Biochemist: How does a binder cover an exposed phenylalanine while also satisfying the arginines and lysines around it? That is the problem at this site on the LuxR-type helix-turn-helix domain of VanR, a transcriptional activator from Vibrio anguillarum.

The target is: DAKPRAVLTAREVQCLAWAAEGKSAWEIATIINTSERTVKFHFSNACKKLGATNRYQAITKAILGG

The starting 85-residue minibinder is: SSAEARRIRRLLDEIKRLAEEEAREEGVDLEEGLKAAAKKYPAVSKMLDEIADILEENVGNMSPEMVALLQEAMEMAIIVDEALQ

Structural biologist: All the structures and binding effects we discuss are computed, not measured. The binder begins by surrounding target Phe41 with Ile51, Ala52 and Leu55 from helix 3 and Leu70, Ala73, Met74 and Ala77 from helix 4. Its Asp49 and Asp81 form salt bridges with target Arg37, Asp53 with target Lys40, and Glu56 with target Arg55.

Biochemist: With that as the incumbent, what do G60D and V67Q do?

Structural biologist: Computed binding goes down. In the binder's loop, Asp60 rests against target Thr53, which glycine only grazes, while Gln67 on helix 4 keeps valine's contact with target Lys48. Binder Gln71 gains a hydrogen bond to that lysine, but some packing against target Arg37, Lys40 and Ser44 disappears, perhaps outweighing the gains.

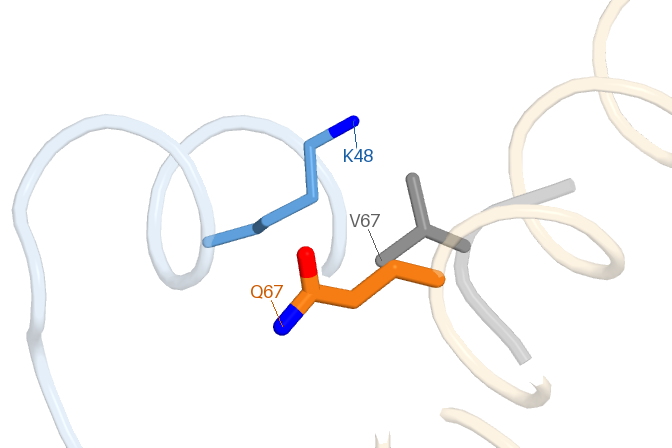
V67Q beside target Lys48, with the old side chain gray, the new one orange and target residues blue. Here and below, any dashes link polar atoms that lie close in one sampled model; some don't hold up in repeat predictions, and the text doesn't count them.

Biochemist: What about D49E with A77L?

Structural biologist: This mutant scores far below the incumbent. Binder Asp49 originally pairs with target Arg37, and Ala77 touches target Phe41. Longer side chains may not fit there, but the mutant has no reliable placement from which to read new contacts.

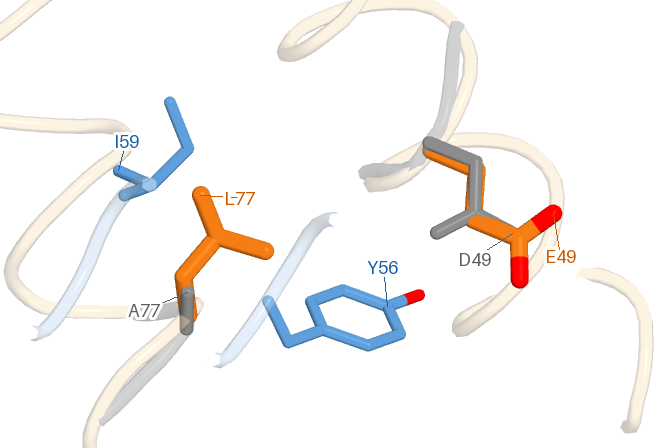
A77L and D49E near target Tyr56 and Ile59, with the old binder laid onto the new pose.

Biochemist: And A52Y with V80D?

Structural biologist: Computed binding goes down sharply, and the docking becomes uncertain. Binder Ala52 nestles among target Arg37, Lys40 and Phe41, where tyrosine probably lacks room. Val80 on helix 4 only brushes that arginine, though its substitution may contribute too.

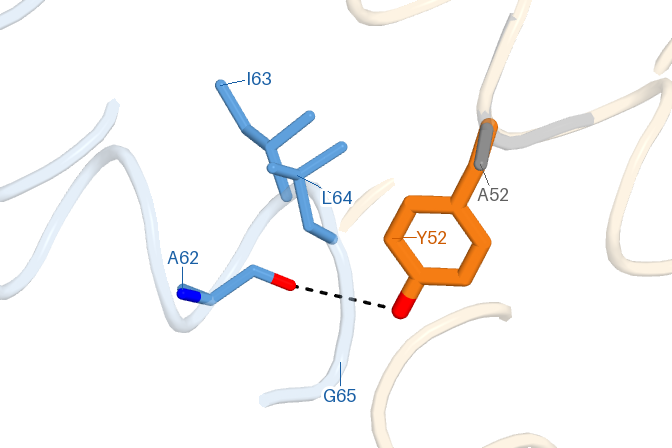
A52Y near target Ala62, Ile63 and Leu64, with the old binder overlaid on the new pose.

Biochemist: How do two tyrosines, L55Y and V80Y, fare?

Structural biologist: They are inferior by the score. Binder Tyr55 keeps leucine's contact with target Phe41, and Tyr80 now lies against target Arg37. Binder Glu56 and Met62 gain contacts, but Asp49 and Ala52 lose their packing against the arginine, so Tyr80 may be disturbing it.

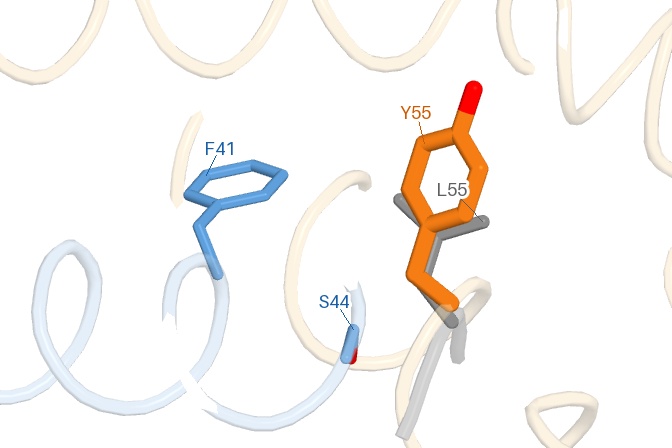
L55Y beside target Phe41 and Ser44.

Biochemist: What happens with L48D and Q71Y?

Structural biologist: Computed binding goes a long way down. In the incumbent, Leu48 leans on target Arg37 and Gln71 hydrogen-bonds to target Asn45. Aspartate offers little surface for the arginine's hydrocarbon stem, but without a dependable pose neither substitution can be singled out.

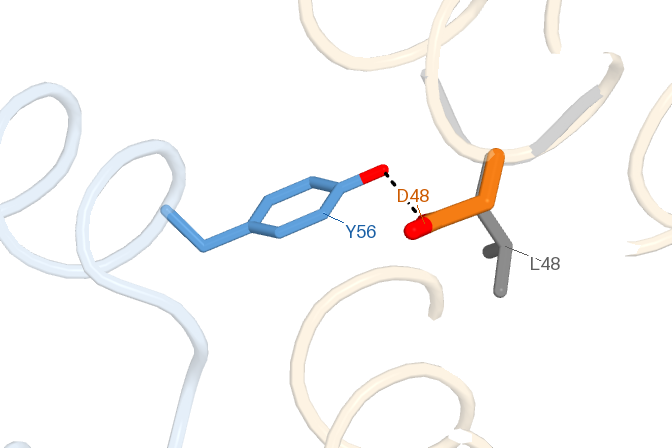
L48D near target Tyr56, with the old binder superimposed on the new pose.

Biochemist: And S45Q with L70K?

Structural biologist: The pair is far inferior by the score, with no trustworthy placement. Binder Ser45 on helix 3 hardly reaches target Arg37, whereas Leu70 covers target Phe41, Ser44 and Asn45. Burying a lysine there, facing an already positive surface, is plausibly costly.

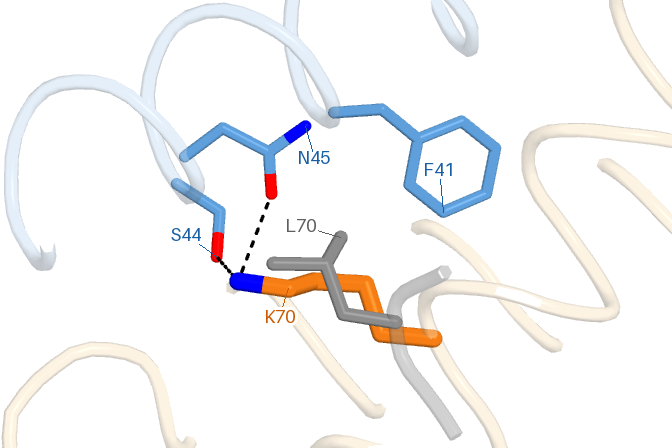
L70K with target Phe41, Ser44 and Asn45.

Biochemist: Suppose S45K, D49Y, L55Y and V59T come together.

Structural biologist: That mutant scores far below the incumbent, and its contacts are uncertain. It removes binder Asp49, a partner of target Arg37, and adds a positive charge nearby. It also enlarges a neighbor of target Phe41 and puts a hydroxyl where the binder's loop meets target Ser44, Cys47 and Thr53. Any of these could matter.

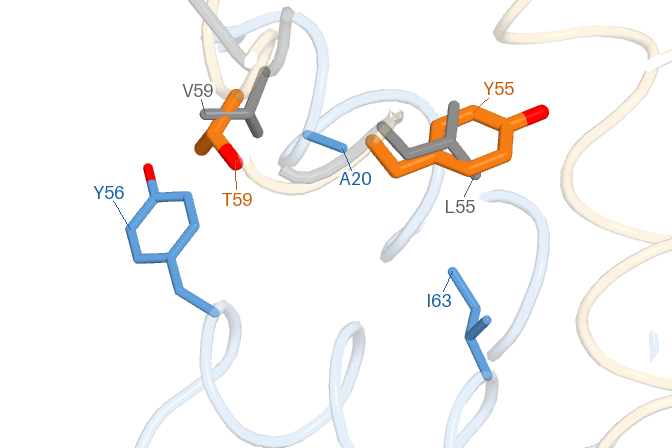
V59T and L55Y near target Ala20, Tyr56 and Ile63, with the old binder laid onto the new pose.

Biochemist: What of A52Q, G60F, A77H and D81K?

Structural biologist: Computed binding goes down steeply, leaving no settled pose. The binder's loop glycine and two alanines facing target Phe41 all grow. Binder Asp81, which hydrogen-bonds to target Ser35 and Thr38 and pairs with Arg37, has its charge reversed. Crowding and repulsion are both plausible.

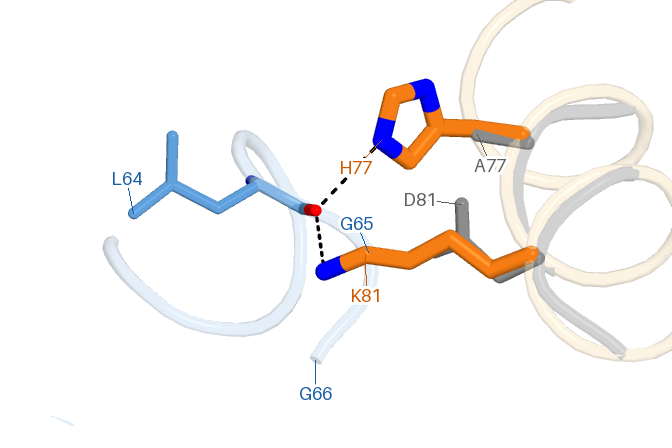
D81K and A77H near target Leu64, Gly65 and Gly66, with the old binder overlaid on the new pose.

Biochemist: And E25K with L55Y?

Structural biologist: This mutant scores slightly above the starting design and becomes the incumbent. Binder Tyr55 sets an aromatic ring against target Phe41 in place of leucine, while position 25 on helix 1 has no lasting target contact before or after. Binder Glu56 gains a salt bridge to target Lys40 and Gln85 a hydrogen bond to the backbone of target Asn33, though Val59 leaves target Ser44. Since Tyr55 also appears in poorer mutants, its value may depend on its company.

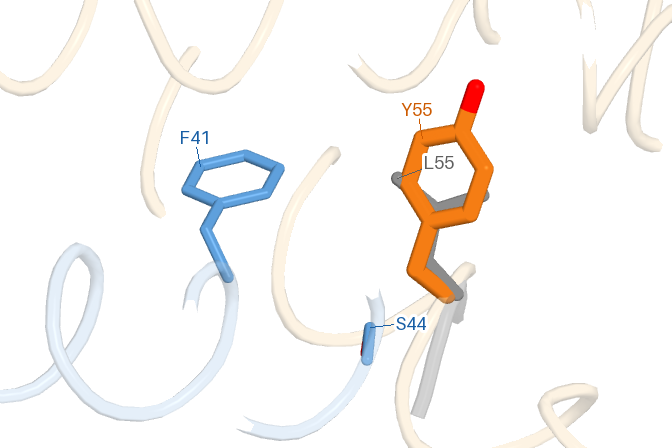
L55Y next to target Phe41 and Ser44.

Biochemist: On that background, what do E4P, D13N, E26N and V67Q do?

Structural biologist: Computed binding goes up, and all four are carried forward. Binder Gln67 keeps valine's packing against target Lys48 and adds a backbone hydrogen bond with it. The other three lie on helix 1, without persistent target contacts. The new bond may help, but V67Q also features in the poorer G60D mutant and is never tested alone.

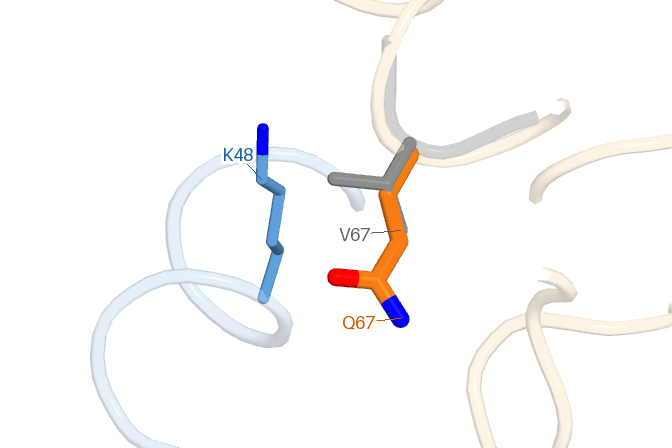
V67Q next to target Lys48.

Biochemist: How about I51W, D53Y, M74W and Q85N?

Structural biologist: They are far inferior by the score, and the pose is unreliable. Binder Ile51 and Met74 both touch target Phe41, the methionine also reaching His42 and Asn45, so two tryptophans may overfill the space. The mutant also loses Asp53's charge opposite target Lys40 and shortens the side chain that reaches target Asn33.

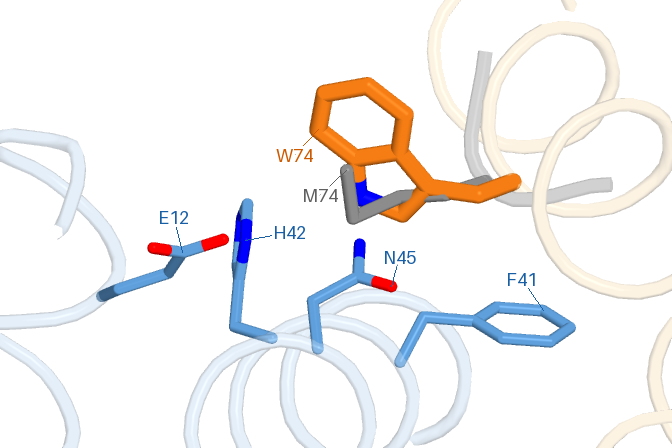
M74W with target Glu12, Phe41, His42 and Asn45.

Biochemist: What do two glutamates, L48E and D53E, give?

Structural biologist: Computed binding goes down heavily, with no clear docking. Binder Leu48, beside target Arg37, again becomes an acid, hinting that opposite charge is no replacement for its nonpolar bulk. Glu53 preserves the charge that pairs with target Lys40, but its extra length could spoil the geometry.

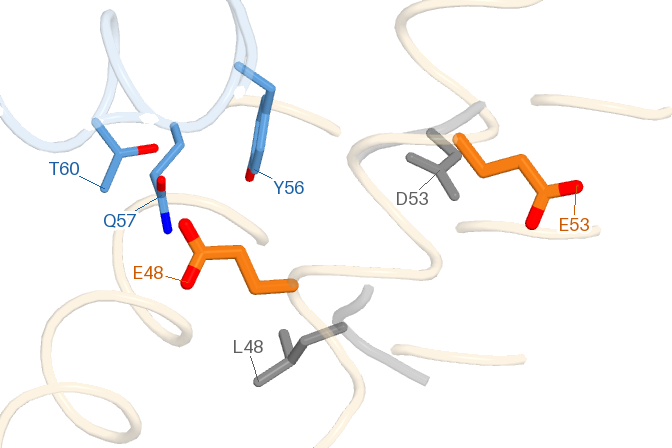
L48E and D53E near target Tyr56, Gln57 and Thr60, with the old binder superimposed on the new pose.

Biochemist: And A52F, E56Q, Q71L and A73M?

Structural biologist: The mutant scores far below the incumbent and cannot be placed with confidence. Binder Ala52 and Ala73 sit against target Phe41, where bulk may pry the surfaces apart. Neutralizing binder Glu56 also forfeits salt bridges to target Lys40 and Arg55. Gln71, by now only skimming target Asn45, has less to lose.

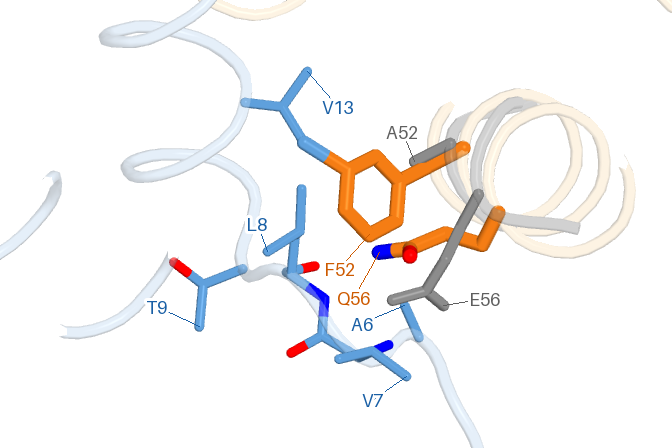
A52F and E56Q near target Val7, Leu8 and Thr9, with the old binder laid onto the new pose.

Biochemist: What about Q71D with M74T?

Structural biologist: This pair is superior by the score and gives a new incumbent. On binder helix 4, Thr74 still touches target Phe41 but trades methionine's packing against target His42 and Asn45 for a hydrogen bond to Asn45. A methyl and a hydroxyl seem suited to this boundary between nonpolar and polar surface. Asp71, like glutamine, scarcely meets Asn45, though its charge may complement the basic site, so the credit cannot be divided. Binder Leu48 also loses its contact with target Arg37, suggesting that this contact alone does not explain the earlier results with acids there.

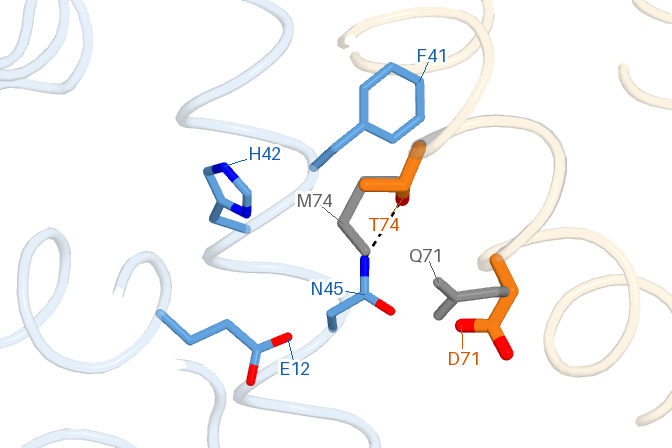
M74T and Q71D with target Glu12, Phe41, His42 and Asn45.

Biochemist: And D49E with Y55A?

Structural biologist: Computed binding goes far down, and no credible pose emerges. Alanine strips away the binder ring that covers target Phe41, while glutamate lengthens the acid paired with target Arg37. Both mutants containing D49E fare badly, but each also alters a neighbor of Phe41.

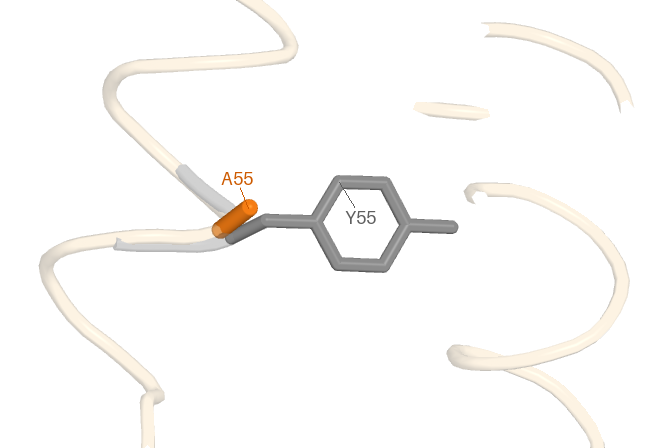
Y55A, with the old binder overlaid on the new pose.

Biochemist: Which design comes out on top?

Structural biologist: The one carrying E4P, D13N, E25K, E26N, L55Y, V67Q, Q71D and M74T. It scores far above the start, with a confidently predicted interface.

Its sequence is: SSAPARRIRRLLNEIKRLAEEEARKNGVDLEEGLKAAAKKYPAVSKMLDEIADIYEENVGNMSPEMQALLDEATEMAIIVDEALQ

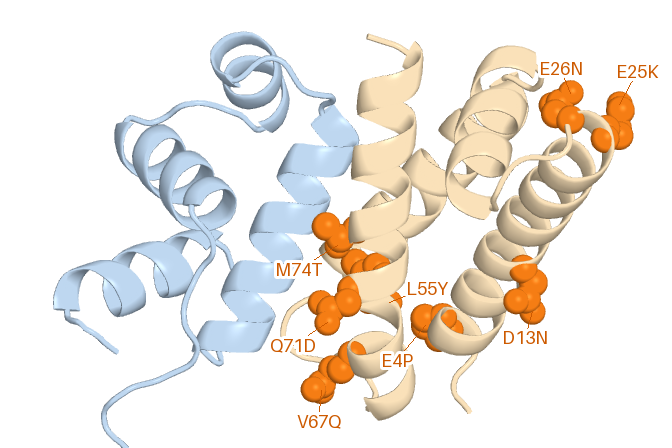
The final complex, with the target pale blue, the binder pale orange and side chains that differ from the start as orange spheres.

Biochemist: So what does this target want from a binder?

Structural biologist: The predictions favor a snug pocket for target Phe41, with substantial side chains at binder Ile51, Tyr55 and Leu70 and small ones at Ala52, Ala73 and Ala77. At its edge, Thr74 also hydrogen-bonds to target Asn45.

Around the pocket they favor acids: binder Asp49 and Asp81 for target Arg37, and Asp53 and Glu56 for target Lys40. Asp81 also hydrogen-bonds to target Thr34, Ser35 and Thr38, and binder Ser45 to the arginine. On the other flank, binder Val59 meets target Cys47 and Thr53, Met62 meets target Ser44, and Gln67 meets target Lys48.

They disfavor mutants that enlarge the pocket alanines, put tryptophans at binder positions 51 and 74, shrink 55 to alanine, place an acid at 48 or lysine at 70, or replace the salt-bridging acids, even with a longer acid. Because every mutant combines substitutions, each of these warnings remains an inference.